# Changing a minibinder against allophanate hydrolase

Target, allophanate hydrolase (possibly a single domain): MAHMFLNGQAMEGGPFHHHLQGAPLVQKTRTAPGYRFFSIRETCPGLLPDTSVDTVIEGEVYDVPMEVLRDELLPTEPAELEFGIIKLDDGSACFSMILRRGELERDLHKEITEFGGWRTYLKALGREA

Starting binder, 63 residues: MELLYKVSEIIKFAKENDASNKKDIEKFIEAIISFLEKYAKYDSSYKDEVKKVVEEIEKLLKQ

Predicted complex (target, then binder):
């Protein structure tokens, strides 16, 4: 089982949630301080670790079978993200998708850190959470 | 080779924390390979590095 911190379209109630194939929710939580948050083409978010900030980003940890990760979940992730390891606010670590540093240099992604999470951002835009 | 280091750390983390058996690790490595190949299509400047990384981590499937 891969412990995955999800922070976008695959979260509970999101349009890609069914790709989890019923993988159990472990907890609703947030990152440790030190993460920025970006909207990628206004379609999905990406985390960026940054030790110069103390912001946290909300998300959900799922217990994802390795075959579901391989066959269902990871195929839906955009290439702008890379597989990485993040720290949660309880000090533990788990997998998450992280914005590739080279994408930041492209200057194509809106920073949405101030919203603290994808659901809050979508509500601010008048879209479904 | 920075990409190989990152991928190796991710595989090590899975072995230590998330995988229950050898088949779990094999499935995880297959997932990572497929995602790396997606990245190479997205940014062709990384094609050669991704190819080398995939070759190195594919050796883990044969152990």
């Amino acid at each position: 089982m891969a412990h995955m911190f999800l922070n976008g379209q695959a979260m509970e109630g999101g349009p890609f949630h069914h790709h989890l194939q019923g993988a159990p929710l472990v907890q609703k939580t947030r990152t440790a301080p030190g993460y920025r948050f970006f909207s990628i083409r206004e379609t999905c978010p990406g985390l960026l670790p940054d030790t110069s900030v103390d912001t946290v980003i909300e998300g959900e940890v799922y217990d994802v079978p390795m075959e579901v990760l391989r066959d269902e979940l990871l195929p839906t992730e955009p290439a702008e993200l890379e597989f990485g390891i993040i720290k949660l606010d309880d000090g533990s670590a788990c997998f998450s998708m992280i914005l590739r540093r080279g994408e930041l240099e492209r200057d194509l992604h809106k920073e949405i850190t101030e919203f603290g999470g994808w659901r809050t951002y979508l509500k601010a835009l008048g879209r479904e959470a | 080779m920075e990409l190989l280091y990152k991928v190796s750390e991710i595989i090590k983390f899975a072995k230590e924390n998330d995988a229950s058996n050898k088949k779990d690790i094999e499935k995880f490595i297959e997932a990572i390979i497929s995602f790396l190949e997606k990245y190479a299509k997205y940014d062709s400047s990384y094609k050669d590095e991704v190819k080398k990384v995939v070759e190195e981590i594919e050796k883990l499937l044969k152990q």

The target site combined nonpolar strand residues (Phe83, Ile85, Phe95) with a helical stretch bearing Met66, Glu67, Arg70 and Leu74. It also took in the N-terminus and a loop from Glu77 to Glu80. The binder met it mainly through its first two helices and the loop between them.

All structures and outcomes here were computed, and none was measured.

1. The starting design, as the first running best, received Asp18Gln, Ala19Gln and Asp43Tyr, all in loops. Asp18 had hydrogen-bonded to target Met1 and His3, Ala19 had grazed Met66, and Asp43 had paired with Arg106. Predicted binding trailed far behind that of the running best. Gln18 kept only the hydrogen bond to the His3 backbone, Gln19 found no lasting partner, and Tyr43 traded the salt bridge for a hydrogen bond to target Glu103. The lost polar contacts may explain the drop.

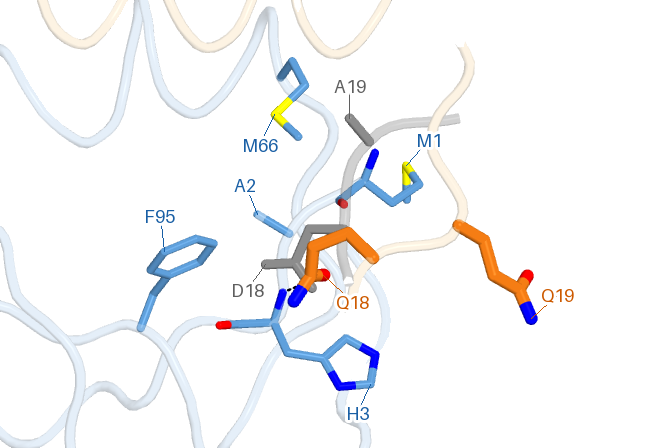
Asp18Gln and Ala19Gln near target Met1, His3 and Met66, with old side chains gray, new ones orange and target residues blue. Throughout, dashed lines are the polar contacts of just the one model drawn; only those that persist from model to model count as bonds in the text.

2. Asp24Ile, Phe28Val and Phe35Trp altered helix 2. Asp24 had touched target Met66, Phe28 had lain against Met66, Leu69, Phe83 and Phe95, and Phe35 against Leu74, Glu77, Leu81 and Met97. When these changes were introduced, modelled binding declined sharply. The binder could not be placed reliably, leaving no contacts to interpret.

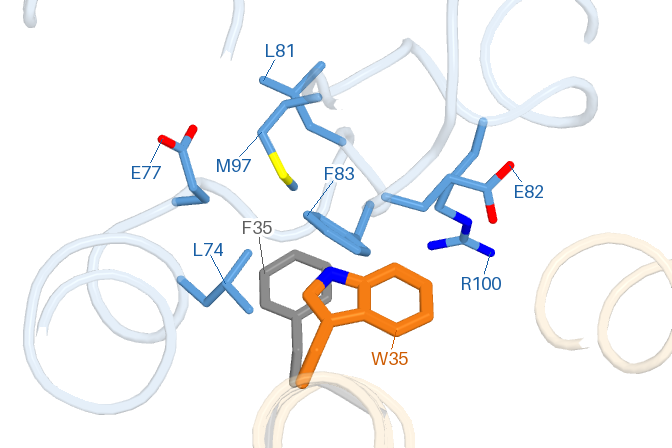
Phe35Trp among target Leu74, Leu81 and Met97.

3. Ala19Asp and Asp24His replaced two neighbors of target Met66, while Glu30Leu replaced a salt-bridge partner of target Arg70. Given these changes, the binder was expected to bind far worse. Its position became uncertain, so the missing salt bridge was only one possible cause.

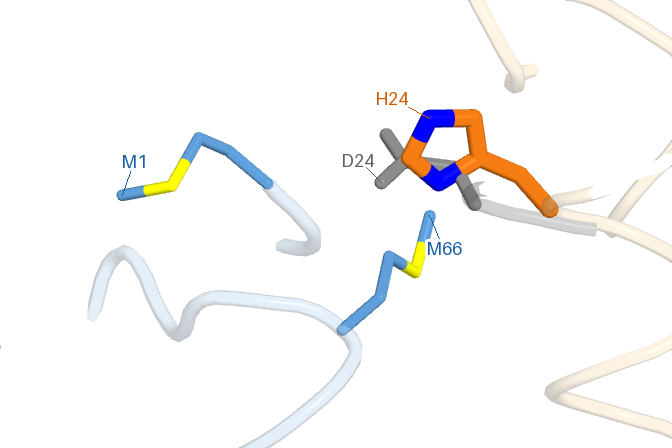
Asp24His beside target Met1 and Met66.

4. Lys27Ile and Tyr39Leu both fell in helix 2. Lys27 had touched target Met66 and formed a salt bridge with Glu67, while Tyr39 had rested on Arg100. Predicted binding surpassed that of the running best, and both changes were carried forward. Ile27 lay against target Met66, Glu67 and Arg70, and Leu39 still met Arg100. Nonpolar contact with the carbon stems of charged side chains may have outweighed the salt bridge, though neither change was tried alone.

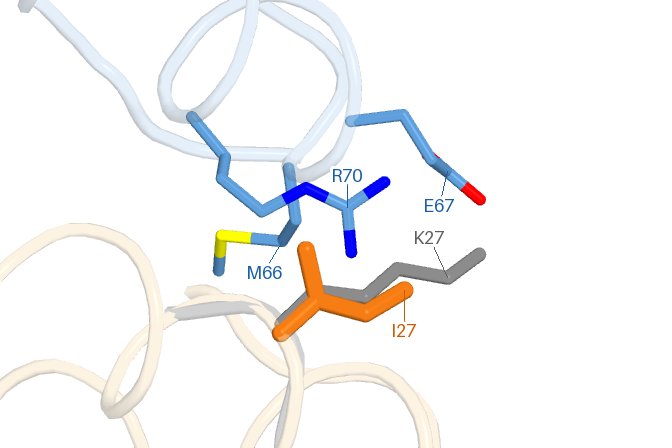
Lys27Ile with target Met66, Glu67 and Arg70.

5. Asp18Asn, Ala31Asp and Phe35Leu came together. Asp18 had held the target's N-terminus, Ala31 had touched Arg70, and Phe35 had sat among Leu74, Leu81 and Met97. With these in the running best, computed binding fell steeply. No dependable arrangement emerged, although burying a charge at position 31 could have been costly.

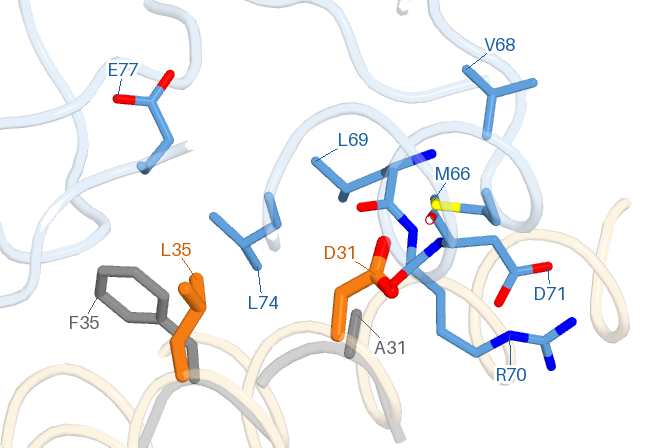
Phe35Leu and Ala31Asp, overlaid on the earlier design's pose, near target Arg70 and Leu74.

6. This variant combined Ala14Phe, Asp18Gln and Val54Ile. Ala14 in helix 1 had touched target Phe95, Asp18 had bonded to Met1 and His3, and Val54 in helix 3 had no regular partner. The binder was expected to bind worse with them. Phe14 additionally reached target Ala2 and Met66, but Gln18 lost Met1 and one bond to His3, and Ile54 stayed uninvolved. The added packing perhaps failed to repay the lost hydrogen bonds.

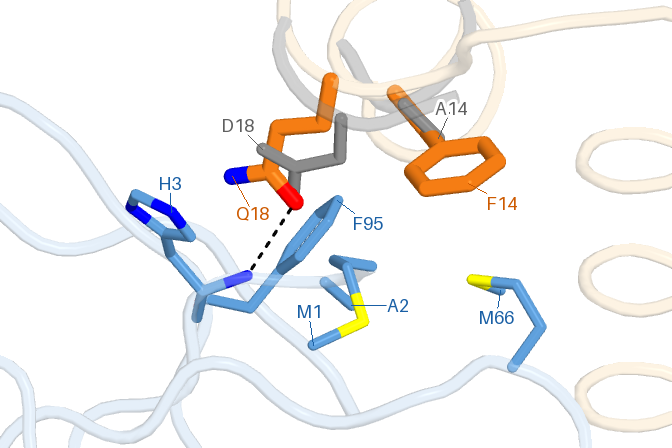
Asp18Gln and Ala14Phe near target Ala2, His3, Met66 and Phe95.

7. Ile10Phe and Glu56Tyr accompanied Asp18Gln, the change beside the target's N-terminus. Ile10 in helix 1 had covered target Phe83, Gly84, Ile85 and Phe95, while Glu56 in helix 3 had no lasting contact. Predicted binding fell short of the running best. Phe10 kept the same partners and Tyr56 gained none, so apparently nothing offset Gln18's loss of target Met1.

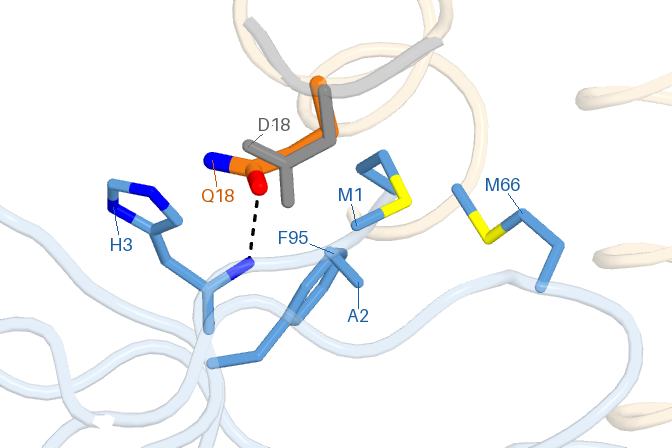
Asp18Gln with target Met1, Ala2, His3 and Phe95.

8. Ala14Leu, Asp24Asn and Phe35Tyr replaced residues touching target Phe95, Met66 and the Leu74 region, respectively. When they were introduced, modelled binding declined greatly. Leu14 added target Met66, Asn24 retained it, and Tyr35 hydrogen-bonded to the backbone of Pro78 and Leu81. However, the binder's unchanged Asp18 lost target Met1 and Ala2, which may have outweighed those gains.

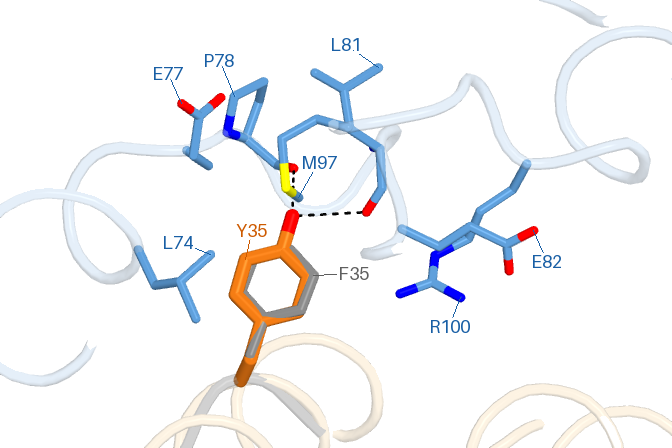
Phe35Tyr near target Leu74, Pro78 and Leu81.

9. Asp18Gln, Phe28Leu and Phe35Arg spanned the interface. Asp18 had bonded to the target's N-terminus, Phe28 had covered the patch around Phe83, and Phe35 had lain against Leu74, Glu77, Pro78, Leu81 and Met97. Given these changes, the binder was expected to bind better, and this variant became the running best. Arg35 hydrogen-bonded to the backbone of target Leu74, Glu77, Pro78 and Leu81. Leu28 kept Met66 and Phe83, Gln18 kept His3, and binder Asp24 now bonded to the Met1 backbone. Arginine can donate hydrogen bonds to several carbonyls at once, a plausible source of the gain, though its effect was not isolated.

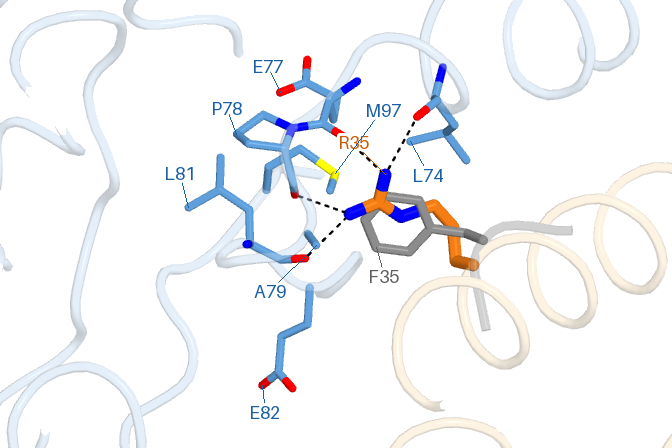
Phe35Arg with target Leu74, Glu77, Pro78 and Leu81.

10. Ala14Phe and Asn17Ser altered helix 1, where Ala14 now only brushed target Phe95 and Asn17 had no consistent partner. Predicted binding resembled that of the running best, which was retained. Phe14 met target Met66 and Phe95, but Gln18 lost Phe95 and Asp24 lost its bond to Met1, suggesting an even trade.

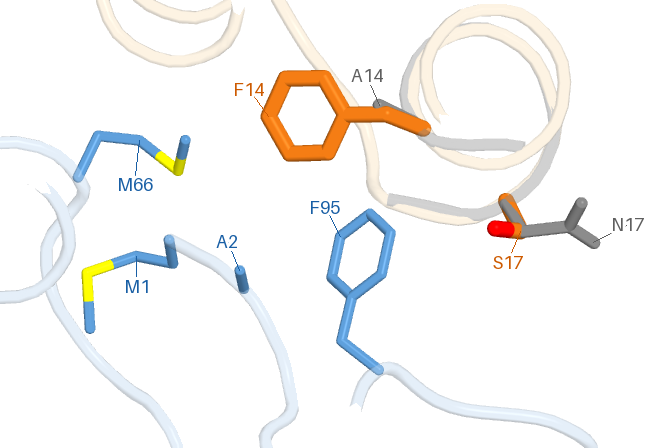
Ala14Phe and Asn17Ser near target Met1, Met66 and Phe95.

11. Ala31Ile enlarged a residue touching target Arg70, and Arg35Glu reversed the charge facing the backbone from Leu74 to Leu81. With this pair introduced, computed binding declined. Ile31 added target Leu69, Leu74 and Phe83, while Glu35 gave up arginine's hydrogen bonds for one to the Phe83 backbone. A carboxylate cannot donate to carbonyls, which probably contributed.

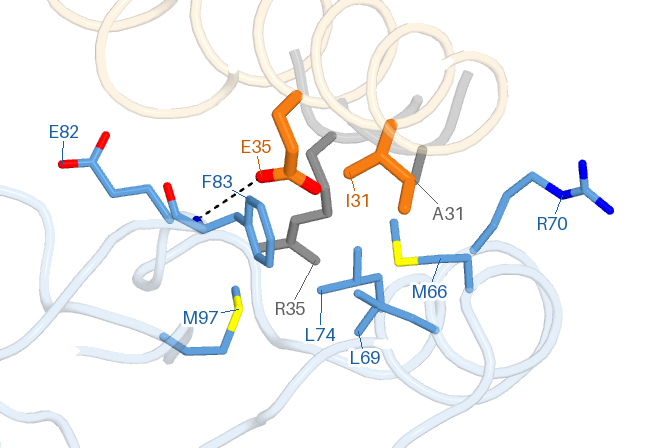
Arg35Glu and Ala31Ile near target Arg70, Leu74 and Phe83.

12. Ala14Phe and Ala31Ile, at positions near target Phe95 and Arg70, were joined by Glu37Gln, at a helix 2 position without a stable partner. The binder was expected to bind about as well as before, and the running best stood. Phe14 met target Met66 and Phe95, and Ile31 added Leu69 and Leu74. Meanwhile Gln18 lost Phe95, Arg35 its packing against Leu74, and Lys38 its bond to Pro75, so gains and losses may have cancelled.

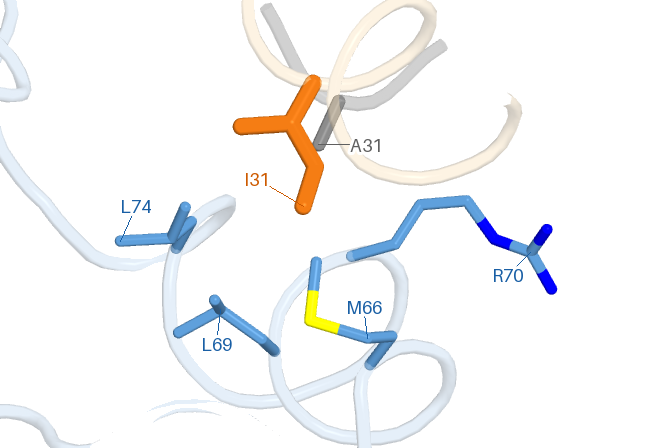
Ala31Ile beside target Leu69, Arg70 and Leu74.

13. Ala14Phe and Ala31Ile replaced the same alanines near target Phe95 and Arg70, this time leaving Glu37 intact. Predicted binding was similar to that of the running best, and neither change was kept. The same contacts came and went, suggesting that Glu37Gln had mattered little and that the larger side chains mostly took over their neighbors' contacts.

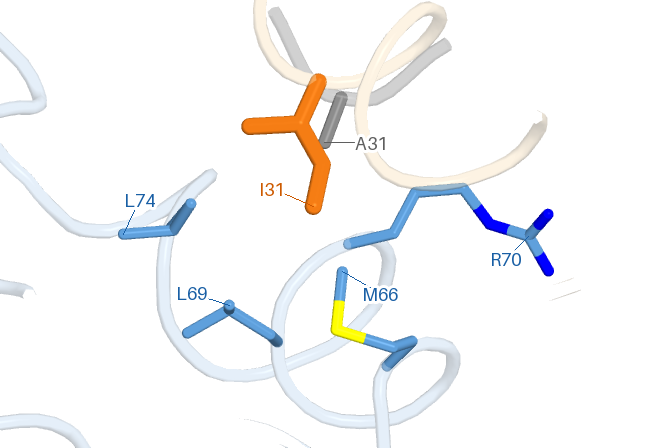
Ala31Ile with target Met66, Leu69, Arg70 and Leu74.

14. Glu30Leu, Arg35Leu and Tyr46Met introduced nonpolar side chains. Glu30 had paired with target Arg70, Arg35 had bonded to the backbone around Glu77, and Tyr46 in helix 3 had touched Arg100. When they entered the running best, modelled binding weakened. Leu30 and Met46 held no lasting contacts, while Leu35 touched target Leu74 and Phe83, apparently too little to replace the polar interactions.

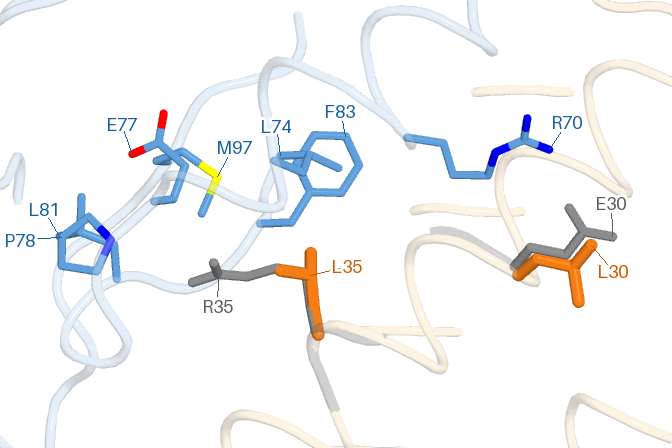
Arg35Leu and Glu30Leu near target Arg70, Leu74 and Phe83.

15. This variant carried Lys6Tyr, Leu28His and Arg35Gln. Lys6 in helix 1 had formed a salt bridge with target Glu82, Leu28 had touched Met66 and Phe83, and Arg35 had bonded around Glu77. So changed, the binder was expected to bind much worse. Its placement was unresolved, but losing two positive charges near acidic target residues could have contributed.

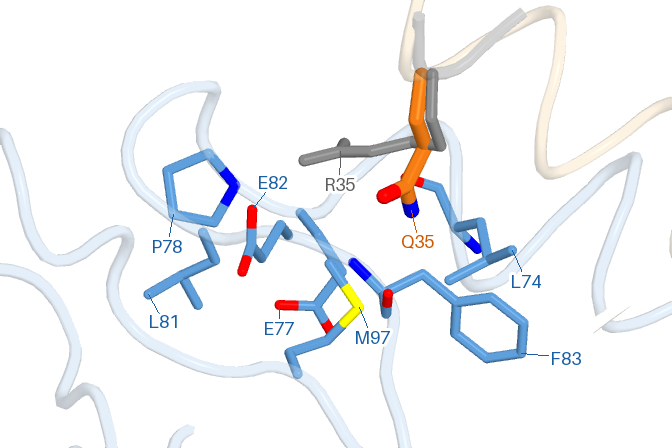
Arg35Gln, overlaid on the earlier design's pose, near target Leu74, Glu77 and Leu81.

16. Arg35Ile and Asp43Leu replaced the binder's links to the backbone around target Glu77 and to Arg106. Predicted binding trailed that of the running best. Ile35 rested on target Leu74 and Phe83, and Leu43 scarcely reached Arg106. The missing hydrogen bonds and salt bridge were both plausible causes.

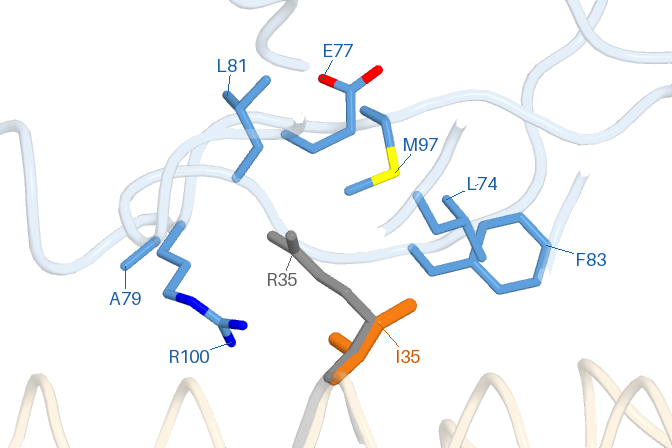
Arg35Ile among target Leu74, Glu77 and Phe83.

17. Phe13Asp, Arg35Tyr and Lys38Leu were combined. Phe13 in helix 1 had covered target Ile85, Ala93, Cys94 and Phe95, while Arg35 and Lys38 had bonded to the backbone around Glu77. On their introduction, computed binding dropped sharply. No trustworthy complex was obtained, though an acid would be expected to suit that nonpolar strand surface poorly.

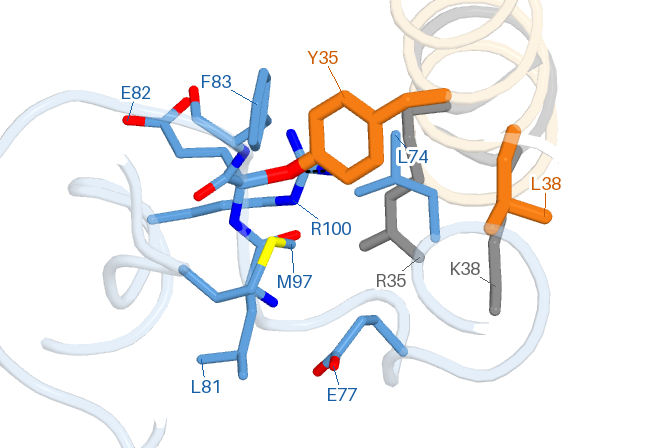
Arg35Tyr and Lys38Leu near target Leu74, Glu77 and Leu81.

18. Lys6Arg and Leu39Glu replaced the partners of target Glu82 and Arg100, respectively. Given this pair, the binder was predicted to bind far worse. Arg6 preserved the salt bridge, but Glu39 lay close to target Glu82. Repulsion between the two acids was the likelier cause.

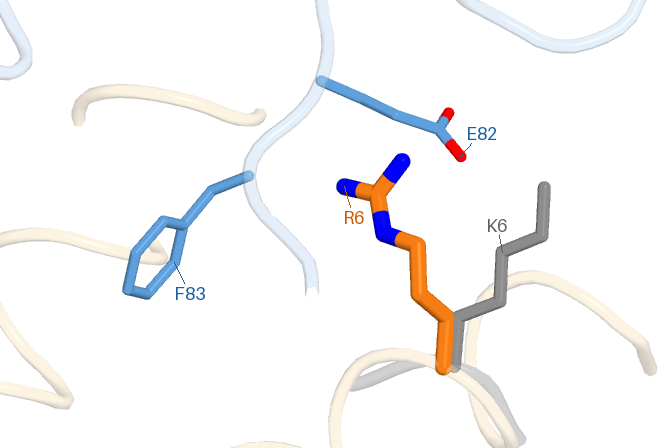
Lys6Arg beside target Glu82 and Phe83.

19. Phe13Arg and Leu28Lys placed positive charges where Phe13 had covered target Ile85 and Phe95, and Leu28 had met Met66 and Phe83. Predicted binding lagged far behind that of the running best. The new contacts could not be established, but burying charges against nonpolar surface was probably unfavorable.

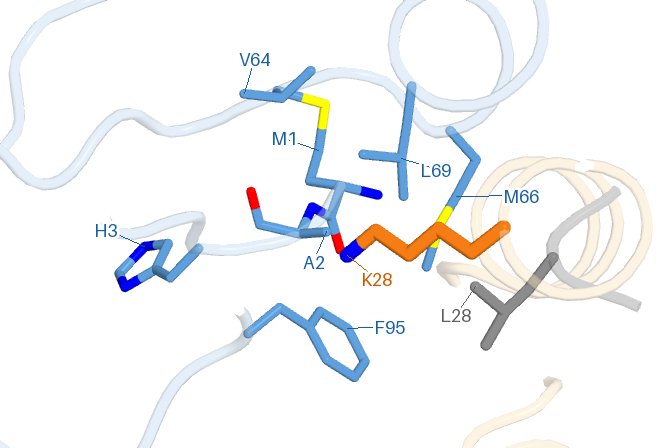
Leu28Lys, overlaid on the earlier design's pose, near target Met66, Leu69 and Phe95.

The best design overall was variant 9, carrying Asp18Gln, Lys27Ile, Phe28Leu, Phe35Arg and Tyr39Leu. It had a confidently modelled interface and was predicted to bind better than the start.

Final binder: MELLYKVSEIIKFAKENQASNKKDIEILIEAIISRLEKLAKYDSSYKDEVKKVVEEIEKLLKQ

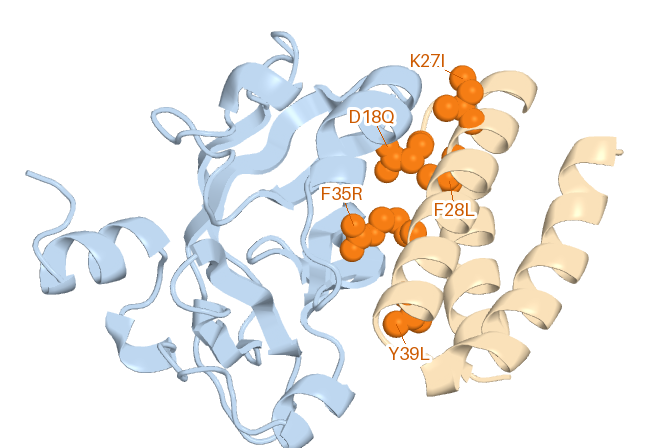
The final complex, with the target pale blue, the binder pale orange and side chains differing from the start as orange spheres.

The predictions favored a nonpolar center with polar contacts around it, although changes always came in groups and individual roles remained inferences. Binder Ile10 and Phe13 covered the target's strands around Phe95, while Ile27 and Leu28 met the surface around Met66. Long, positive hydrogen-bond donors, Arg35 and Lys38, suited the target backbone around Glu77, and every variant replacing Arg35 was predicted to bind worse. At the edges, binder Lys6, Glu30 and Asp43 supplied opposite charges to target Glu82, Arg70 and Arg106. Gln18 and Asp24 hydrogen-bonded to the target's N-terminus, though Gln18 was favored only alongside Leu28 and Arg35.

The predictions disfavored variants with charges at binder positions 13 or 28, acids at 31, 35 or 39, or uncharged replacements at 6, 30 or 43. Extra bulk at 14 and 31 added contacts without improving predicted binding.